# Nanobody replacements at the surface of a DUF982 protein

The target was a DUF982 domain-containing protein from the Rhizobium/Agrobacterium group. Its modelled binding site was a largely helical surface, with nonpolar residues flanked by charged side chains and a short loop.

Target sequence: MRRDFWDQPVEVIIGDGDHLKSIRNSRDALAYLMTSWPPEKAASFAVAKRICTDAVDGRADSSAAALAFKAAAEEAGILR

Starting nanobody: EVQLVESGGRLVRTGGSLRLSCAASGFTSSILLYGWFRQAPGKEREVVAAIIVGSGFTTHASFVKGRFTISRDNAKNTVYLQMNSLKPEDTAVYYCAAVGISGSDKGPTYWYWGQGTQVTVSS

Predicted complex (target, then binder):
Amino acid sequence: MRRDFWDQPVEVIIGDGDHLKSIRNSRDALAYLMTSWPPEKAASFAVAKRICTDAVDGRADSSAAALAFKAAAEEAGILR
Amino acid sequence: EVQLVESGGRLVRTGGSLRLSCAASGFTSSILLYGWFRQAPGKEREVVAAIIVGSGFTTHASFVKGRFTISRDNAKNTVYLQMNSLKPEDTAVYYCAAVGISGSDKGPTYWYWGQGTQVTVSS
């Protein structure tokens, strides 16, 4: 089984901006996308969810998932 | 399948500017995002920038600090990297990459890579 650890974690701002979460793998990224994302969901959210799902299932490279998640977090205004 | 062809890499002086191009062909409607990567001799390949197809949203590596900008011409299936204020540390082979769906919308995603274009920044 390939390690699903991102070379660089993606830090996201949670709550009212007082806390950070360090996302280090596609499984945690997908969980965050599914349960904690802001209500306004742009196209980058859909791309990130698709690629992270595939990475969790072993059908995509984790580096693609990290890239898509970072772009989505930045568009949503939650990227540190 | 998708094919990516980079162009525009050349020798430039420190402080100069350069625009790289990546022409995409084939089944490009399946592409979810494009990216630029680079690899200097003896170093690991690293992400430079990415653009999300559809929204057009972009992200850049922190080491570029606003010097590089990824963009896309929707009409031409061409992705660009505008590189300003070039430094010798930017010397590398630059690769265009794309992530797409390999067939049905339920199929796996797949990486496509160009062959690279050499950028050399001299003092």

Every structure and outcome described here was computed, and none came from a measurement. Residues were numbered sequentially along each chain, without an antibody numbering scheme. Each mutant was made from and compared with the parent sequence, meaning the best design at that point.

## Contacts across the CDR loops

The first mutant combined L33->F in CDR1 with F57->E in CDR2. Binder L33 had rested against target A68, and F57 against target A71, E74 and E75. The mutant was predicted to be a worse binder and was set aside. It could not be placed reliably on the target. A glutamate facing two acidic residues was a plausible cause, although the two replacements were not separated.

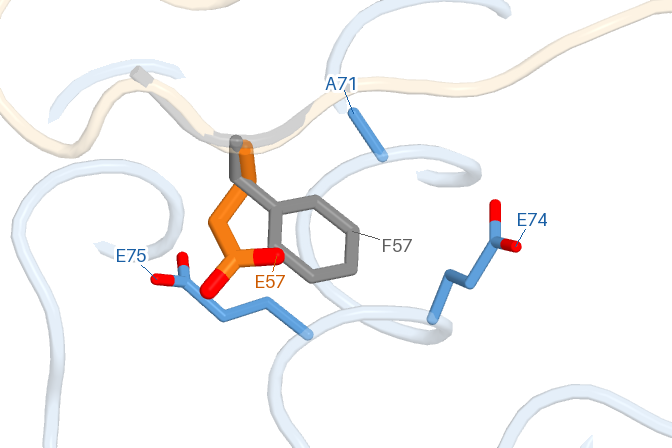
F57->E laid onto the parent's pose near target A71, E74 and E75, with the old side chain gray, the new one orange and target residues blue. Dashes in these pictures mark polar contacts in a single prediction; some don't hold up in repeat predictions, and the text doesn't count them.

In CDR3, K106->G was paired with P108->S. Binder K106 had only grazed target R50, while P108 had lain against target R59. The computed effect was a probable wash, and the parent sequence stayed. G106 still grazed R50 and S108 still met R59, suggesting that neither the lysine's charge nor the proline's rigidity was essential.

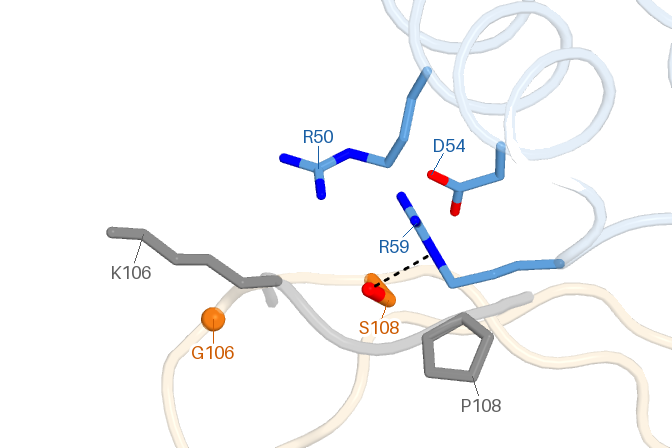
P108->S and K106->G, with target R50, D54 and R59.

T58->N altered a CDR2 residue in marginal contact with target E74. With it present, the binder's hold was expected to stay about the same, and it was not kept. N58 remained peripheral, which probably explained the tolerance. Neighbouring binder T59 gained a hydrogen bond to target K70 but lost contact with A71, and binder T109 settled against target D54.

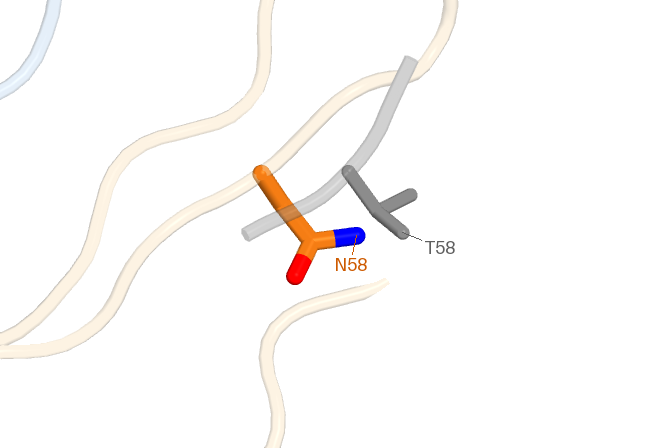
T58->N, with no target residue close enough to be drawn.

## CDR2 around target S44

I52->T replaced a CDR2 side chain seated among target S44, V47 and A71. The prediction was of a worse binder, and isoleucine was retained. No dependable binding arrangement emerged. Threonine is also branched but is smaller and carries a hydroxyl, so it probably filled this mostly nonpolar patch less well.

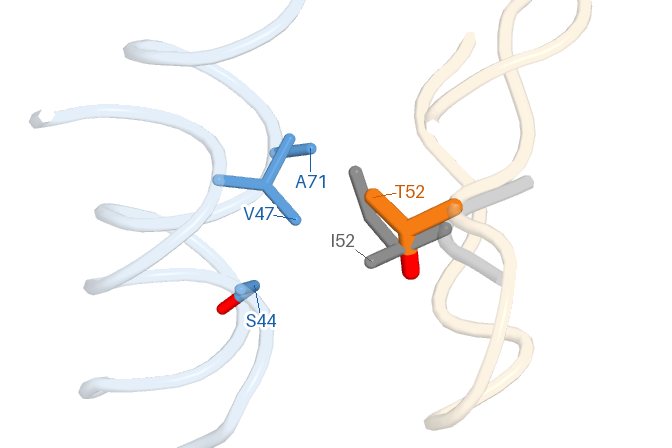
I52->T, with target S44, V47 and A71.

S55->N changed a CDR2 serine that had only brushed target A43, S44 and E75. Its modelled effect was a probable improvement, and this mutant became the parent sequence. N55 lay against A43 and hydrogen-bonded to E75, presumably because the longer polar side chain reached further. Elsewhere, binder V99 gained contact with target A64. Binder T109 exchanged a backbone hydrogen bond to target D54 for one between its main chain and that of target R59, and also met A60.

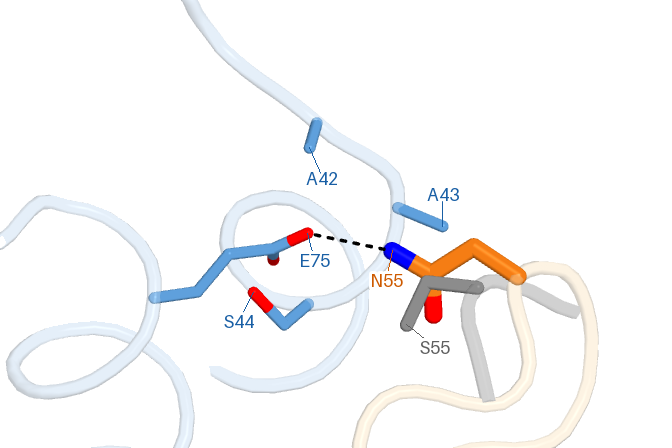
S55->N, with target A42, A43, S44 and E75.

## The CDR3 surface and CDR2 position 55

T109->R replaced the CDR3 threonine that hydrogen-bonded to target D54, paired with the backbone of R59 and touched A60. With arginine present, the hold was expected to loosen greatly, and the mutant was discarded. Its position on the target was uncertain. Although arginine could in principle form a salt bridge with D54, its length probably did not suit a place where the two backbones ran so close.

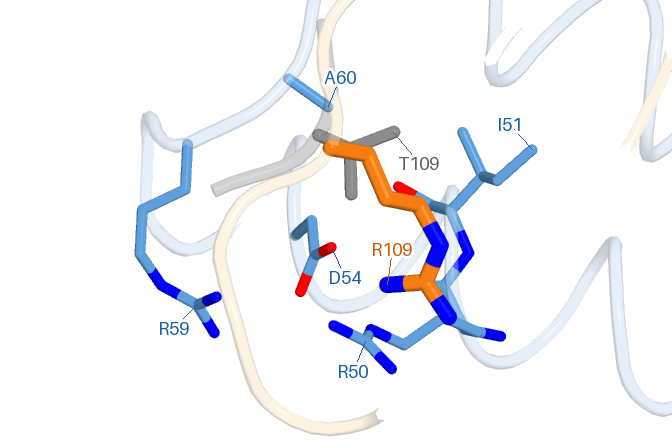
T109->R laid onto the parent's pose, with target R50, I51, D54, R59 and A60.

D105->K and G107->P together changed two CDR3 residues that had each made a backbone hydrogen bond to target R50. This mutant was computed to be a worse binder and was not carried forward. K105 had no persistent contact, and P107 only skimmed target R50, D54 and R59. Binder T109 lost its contacts with target R59 and A60, regaining the backbone bond to D54; binder W111 left target D61, while binder L32 gained target V47. Proline may have restricted the loop, or lysine may have been repelled by the nearby arginines.

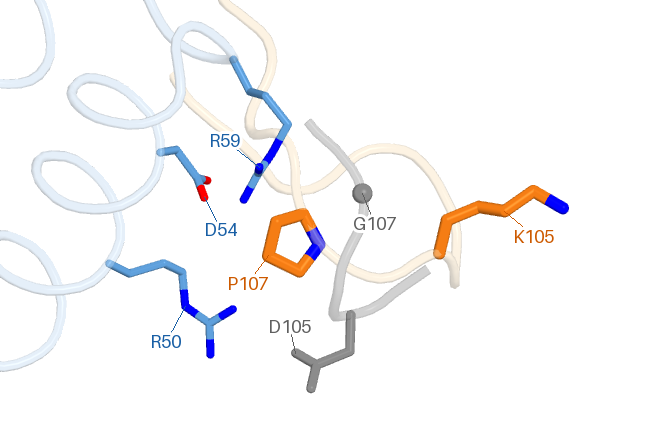
G107->P and D105->K, with target R50, D54 and R59.

N55->L exchanged the CDR2 amide that touched target A43 and bonded to E75 for a hydrocarbon side chain. The predicted effect was a severe impairment, so N55 stayed. No trustworthy complex was obtained. Leucine is roughly similar in size but its side chain cannot form hydrogen bonds, which suggested that polarity mattered here.

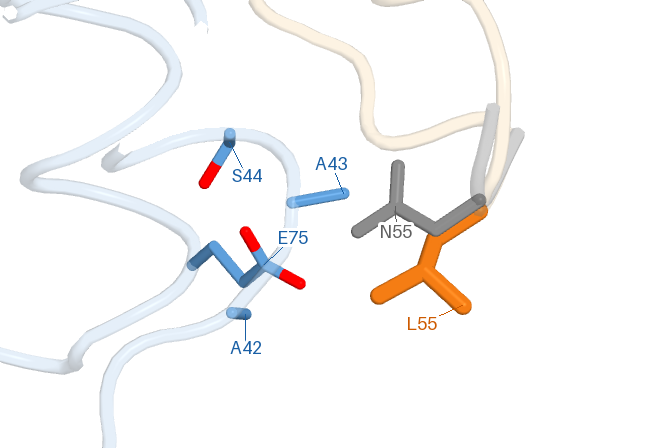
N55->L, with target A42, A43, S44 and E75.

V99->W enlarged a CDR3 residue that had contacted target A64. With tryptophan present, the modelled hold loosened, and valine was kept. W99 reached target V47, R50 and I51, and the nanobody shifted. Binder L32, L33 and I52 lost contact with target I51, A68 and A71, respectively, while binder L32, V47 and T59 met target V47, S63 and L67. The bulky ring apparently made its contacts at the expense of the existing nonpolar fit.

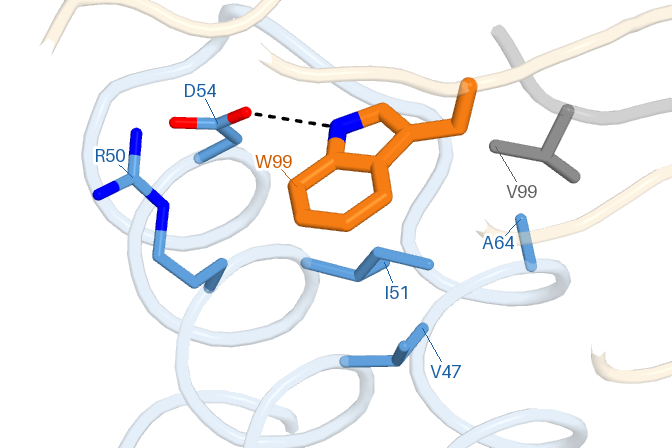
V99->W, with target V47, R50, I51, D54 and A64.

## The acidic and basic flanks of the site

F57->Y in CDR2 was combined with T109->R in CDR3. Binder F57 had covered target A71, E74 and E75, and T109 had engaged target D54, R59 and A60. The pair was predicted to give a far worse binder and was dropped. It had no well-defined placement. Because T109->R alone had already caused a large predicted loss, the result said little about tyrosine at position 57.

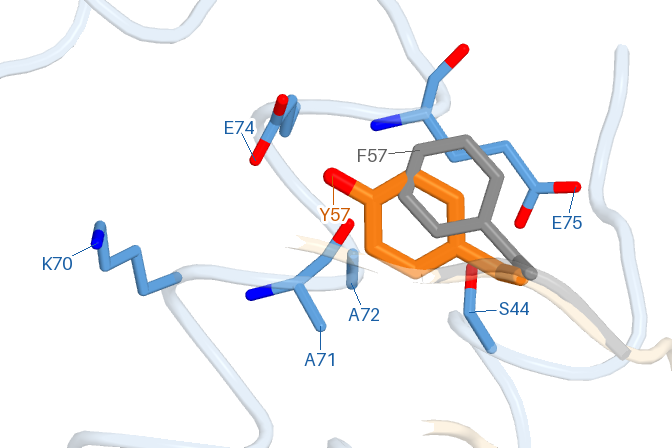
F57->Y laid onto the parent's pose, with target S44, K70, A71, A72, E74 and E75.

T59->D replaced a CDR2 threonine that touched target A71 and hydrogen-bonded to E74. The computed effect was a large impairment, leaving the parent sequence unchanged. New contacts could not be assigned with confidence. Aspartate probably removed a hydrogen-bond donor for E74 and put a repelling charge in its place.

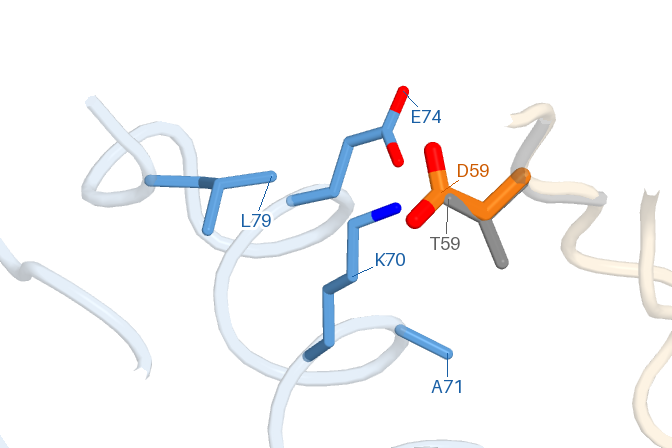
T59->D laid onto the parent's pose, with target K70, A71, E74 and L79.

N55->H in CDR2 was tested together with D105->V in CDR3. Binder N55 had contacted target A43 and E75, and D105 had made a backbone hydrogen bond to target R50. With both present, the hold was expected to loosen sharply, and neither was adopted. The model settled on no reliable complex. The histidine ring may have fitted poorly, or the branched valine may have disturbed CDR3, but their contributions could not be separated.

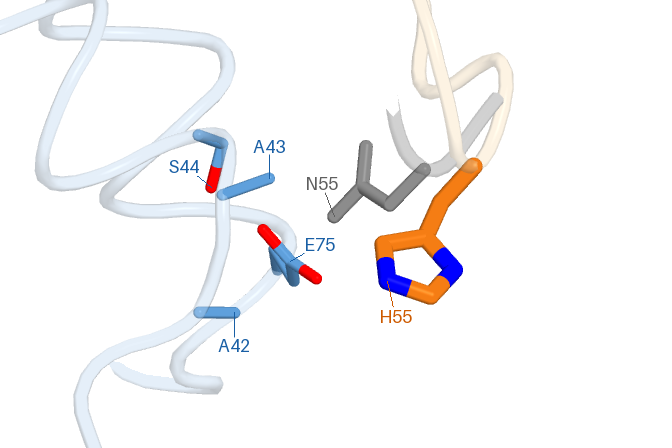
N55->H, with target A42, A43, S44 and E75.

K106->E reversed the charge of a CDR3 residue lightly touching target R50 and R59. It was predicted to make a worse binder, and lysine remained. E106 only grazed R50, while binder L32, L33 and V99 lost contact with target I51, A68 and A64, respectively. Glutamate might have seemed suited to the nearby arginines, and the local contacts did not explain these more distant losses.

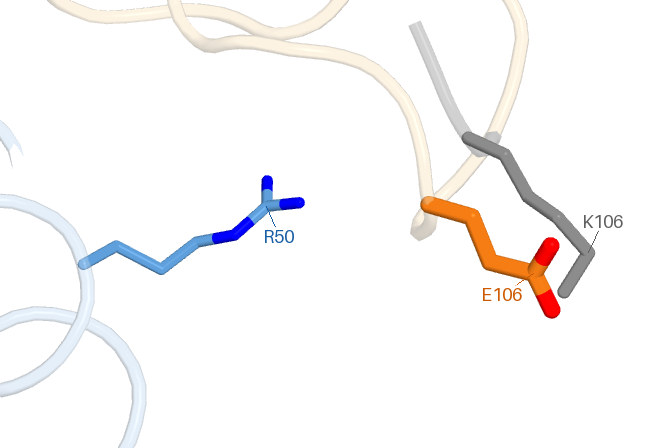
K106->E, with the parent binder laid onto the mutant's pose beside target R50.

F57->L substituted an aliphatic side chain for the CDR2 ring lying across target A71, E74 and E75. The modelled effect was a major impairment, and phenylalanine was retained. The mutant's orientation remained unresolved. Nonpolar character alone was apparently insufficient, perhaps because a broad, flat ring better covered the alanine and the carbon portions of the glutamates.

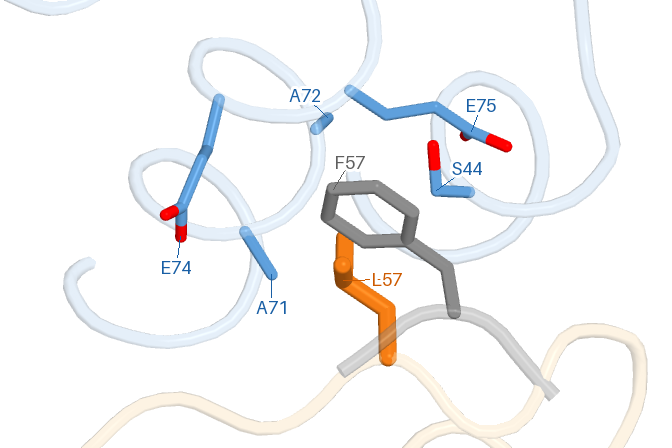
F57->L, with target S44, A71, A72, E74 and E75.

## The edges at target R59 and A43

P108->Y changed a CDR3 proline that, in this parent sequence, made only faint contact with target R59. With tyrosine present, the hold was predicted to tighten greatly, and the mutant became the parent sequence. Y108 lay against R59, binder G107 gained a backbone hydrogen bond to the same arginine, and binder D105 lost its bond to target R50. Aromatic rings associate well with arginine, which could explain why the small serine tested earlier alongside K106->G had brought no comparable gain.

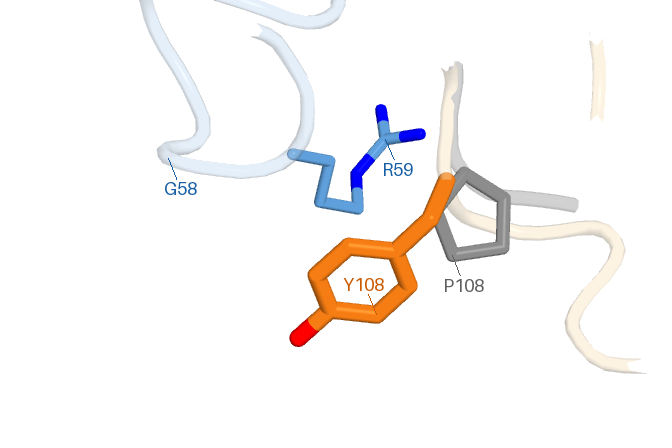
P108->Y, with target G58 and R59.

N55->D in CDR2 was combined with G107->D in CDR3. Binder N55 had touched target A43 and bonded to E75, while G107 had made a backbone hydrogen bond to target R59. The mutant was predicted to be a better binder, and both replacements were kept. D55 stayed against A43 and hydrogen-bonded to its backbone, despite lying near the like charge of E75. D107 preserved the bond to R59, binder K106 gained a backbone bond to target R50, and binder F57 lost contact with target A71. D55 may have suited the start of the helix at A43, and D107 the basic surroundings, but neither was tested alone.

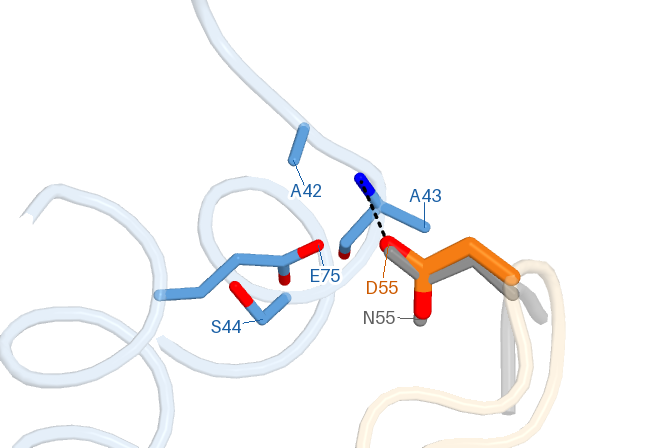
N55->D, with target A42, A43, S44 and E75.

## The interface as a whole

This last mutant was the best design overall. It differed from the start by S55->D, G107->D and P108->Y, ranked far above it in the predictions, and had a confidently modelled interface.

Final nanobody: EVQLVESGGRLVRTGGSLRLSCAASGFTSSILLYGWFRQAPGKEREVVAAIIVGDGFTTHASFVKGRFTISRDNAKNTVYLQMNSLKPEDTAVYYCAAVGISGSDKDYTYWYWGQGTQVTVSS

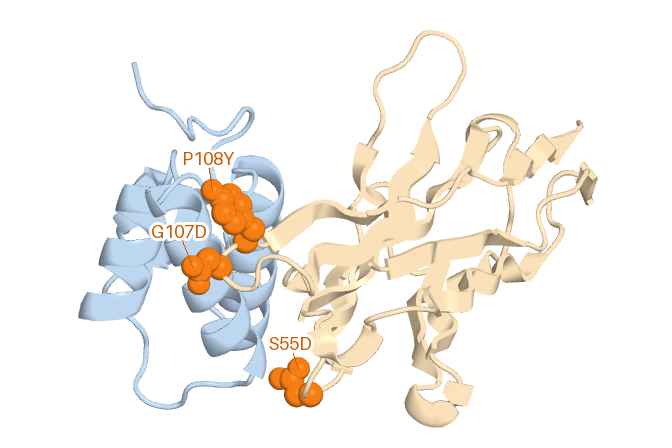
The whole final complex, with the target pale blue, the binder pale orange and side chains that differ from the start shown as orange spheres.

The predictions favored a nonpolar core in which binder L32, L33, A50, I52 and V99 met target V47, I51, A64, L67, A68 and A71, with binder W111 alongside. In CDR2 they favored isoleucine at 52, a compact polar residue such as asparagine or aspartate at 55, phenylalanine at 57 and a threonine at 59 able to bond to target E74. In CDR3 they favored tyrosine at 108 against target R59, threonine at 109 beside target D54, and a backbone able to hydrogen-bond to target R50 and R59.

They disfavored threonine at binder position 52, leucine at 55 or 57, aspartate at 59, glutamate at 106, and the bulk of tryptophan at 99 or arginine at 109. Charge matching alone was a poor guide, and side-chain fit and backbone hydrogen bonding appeared to matter more.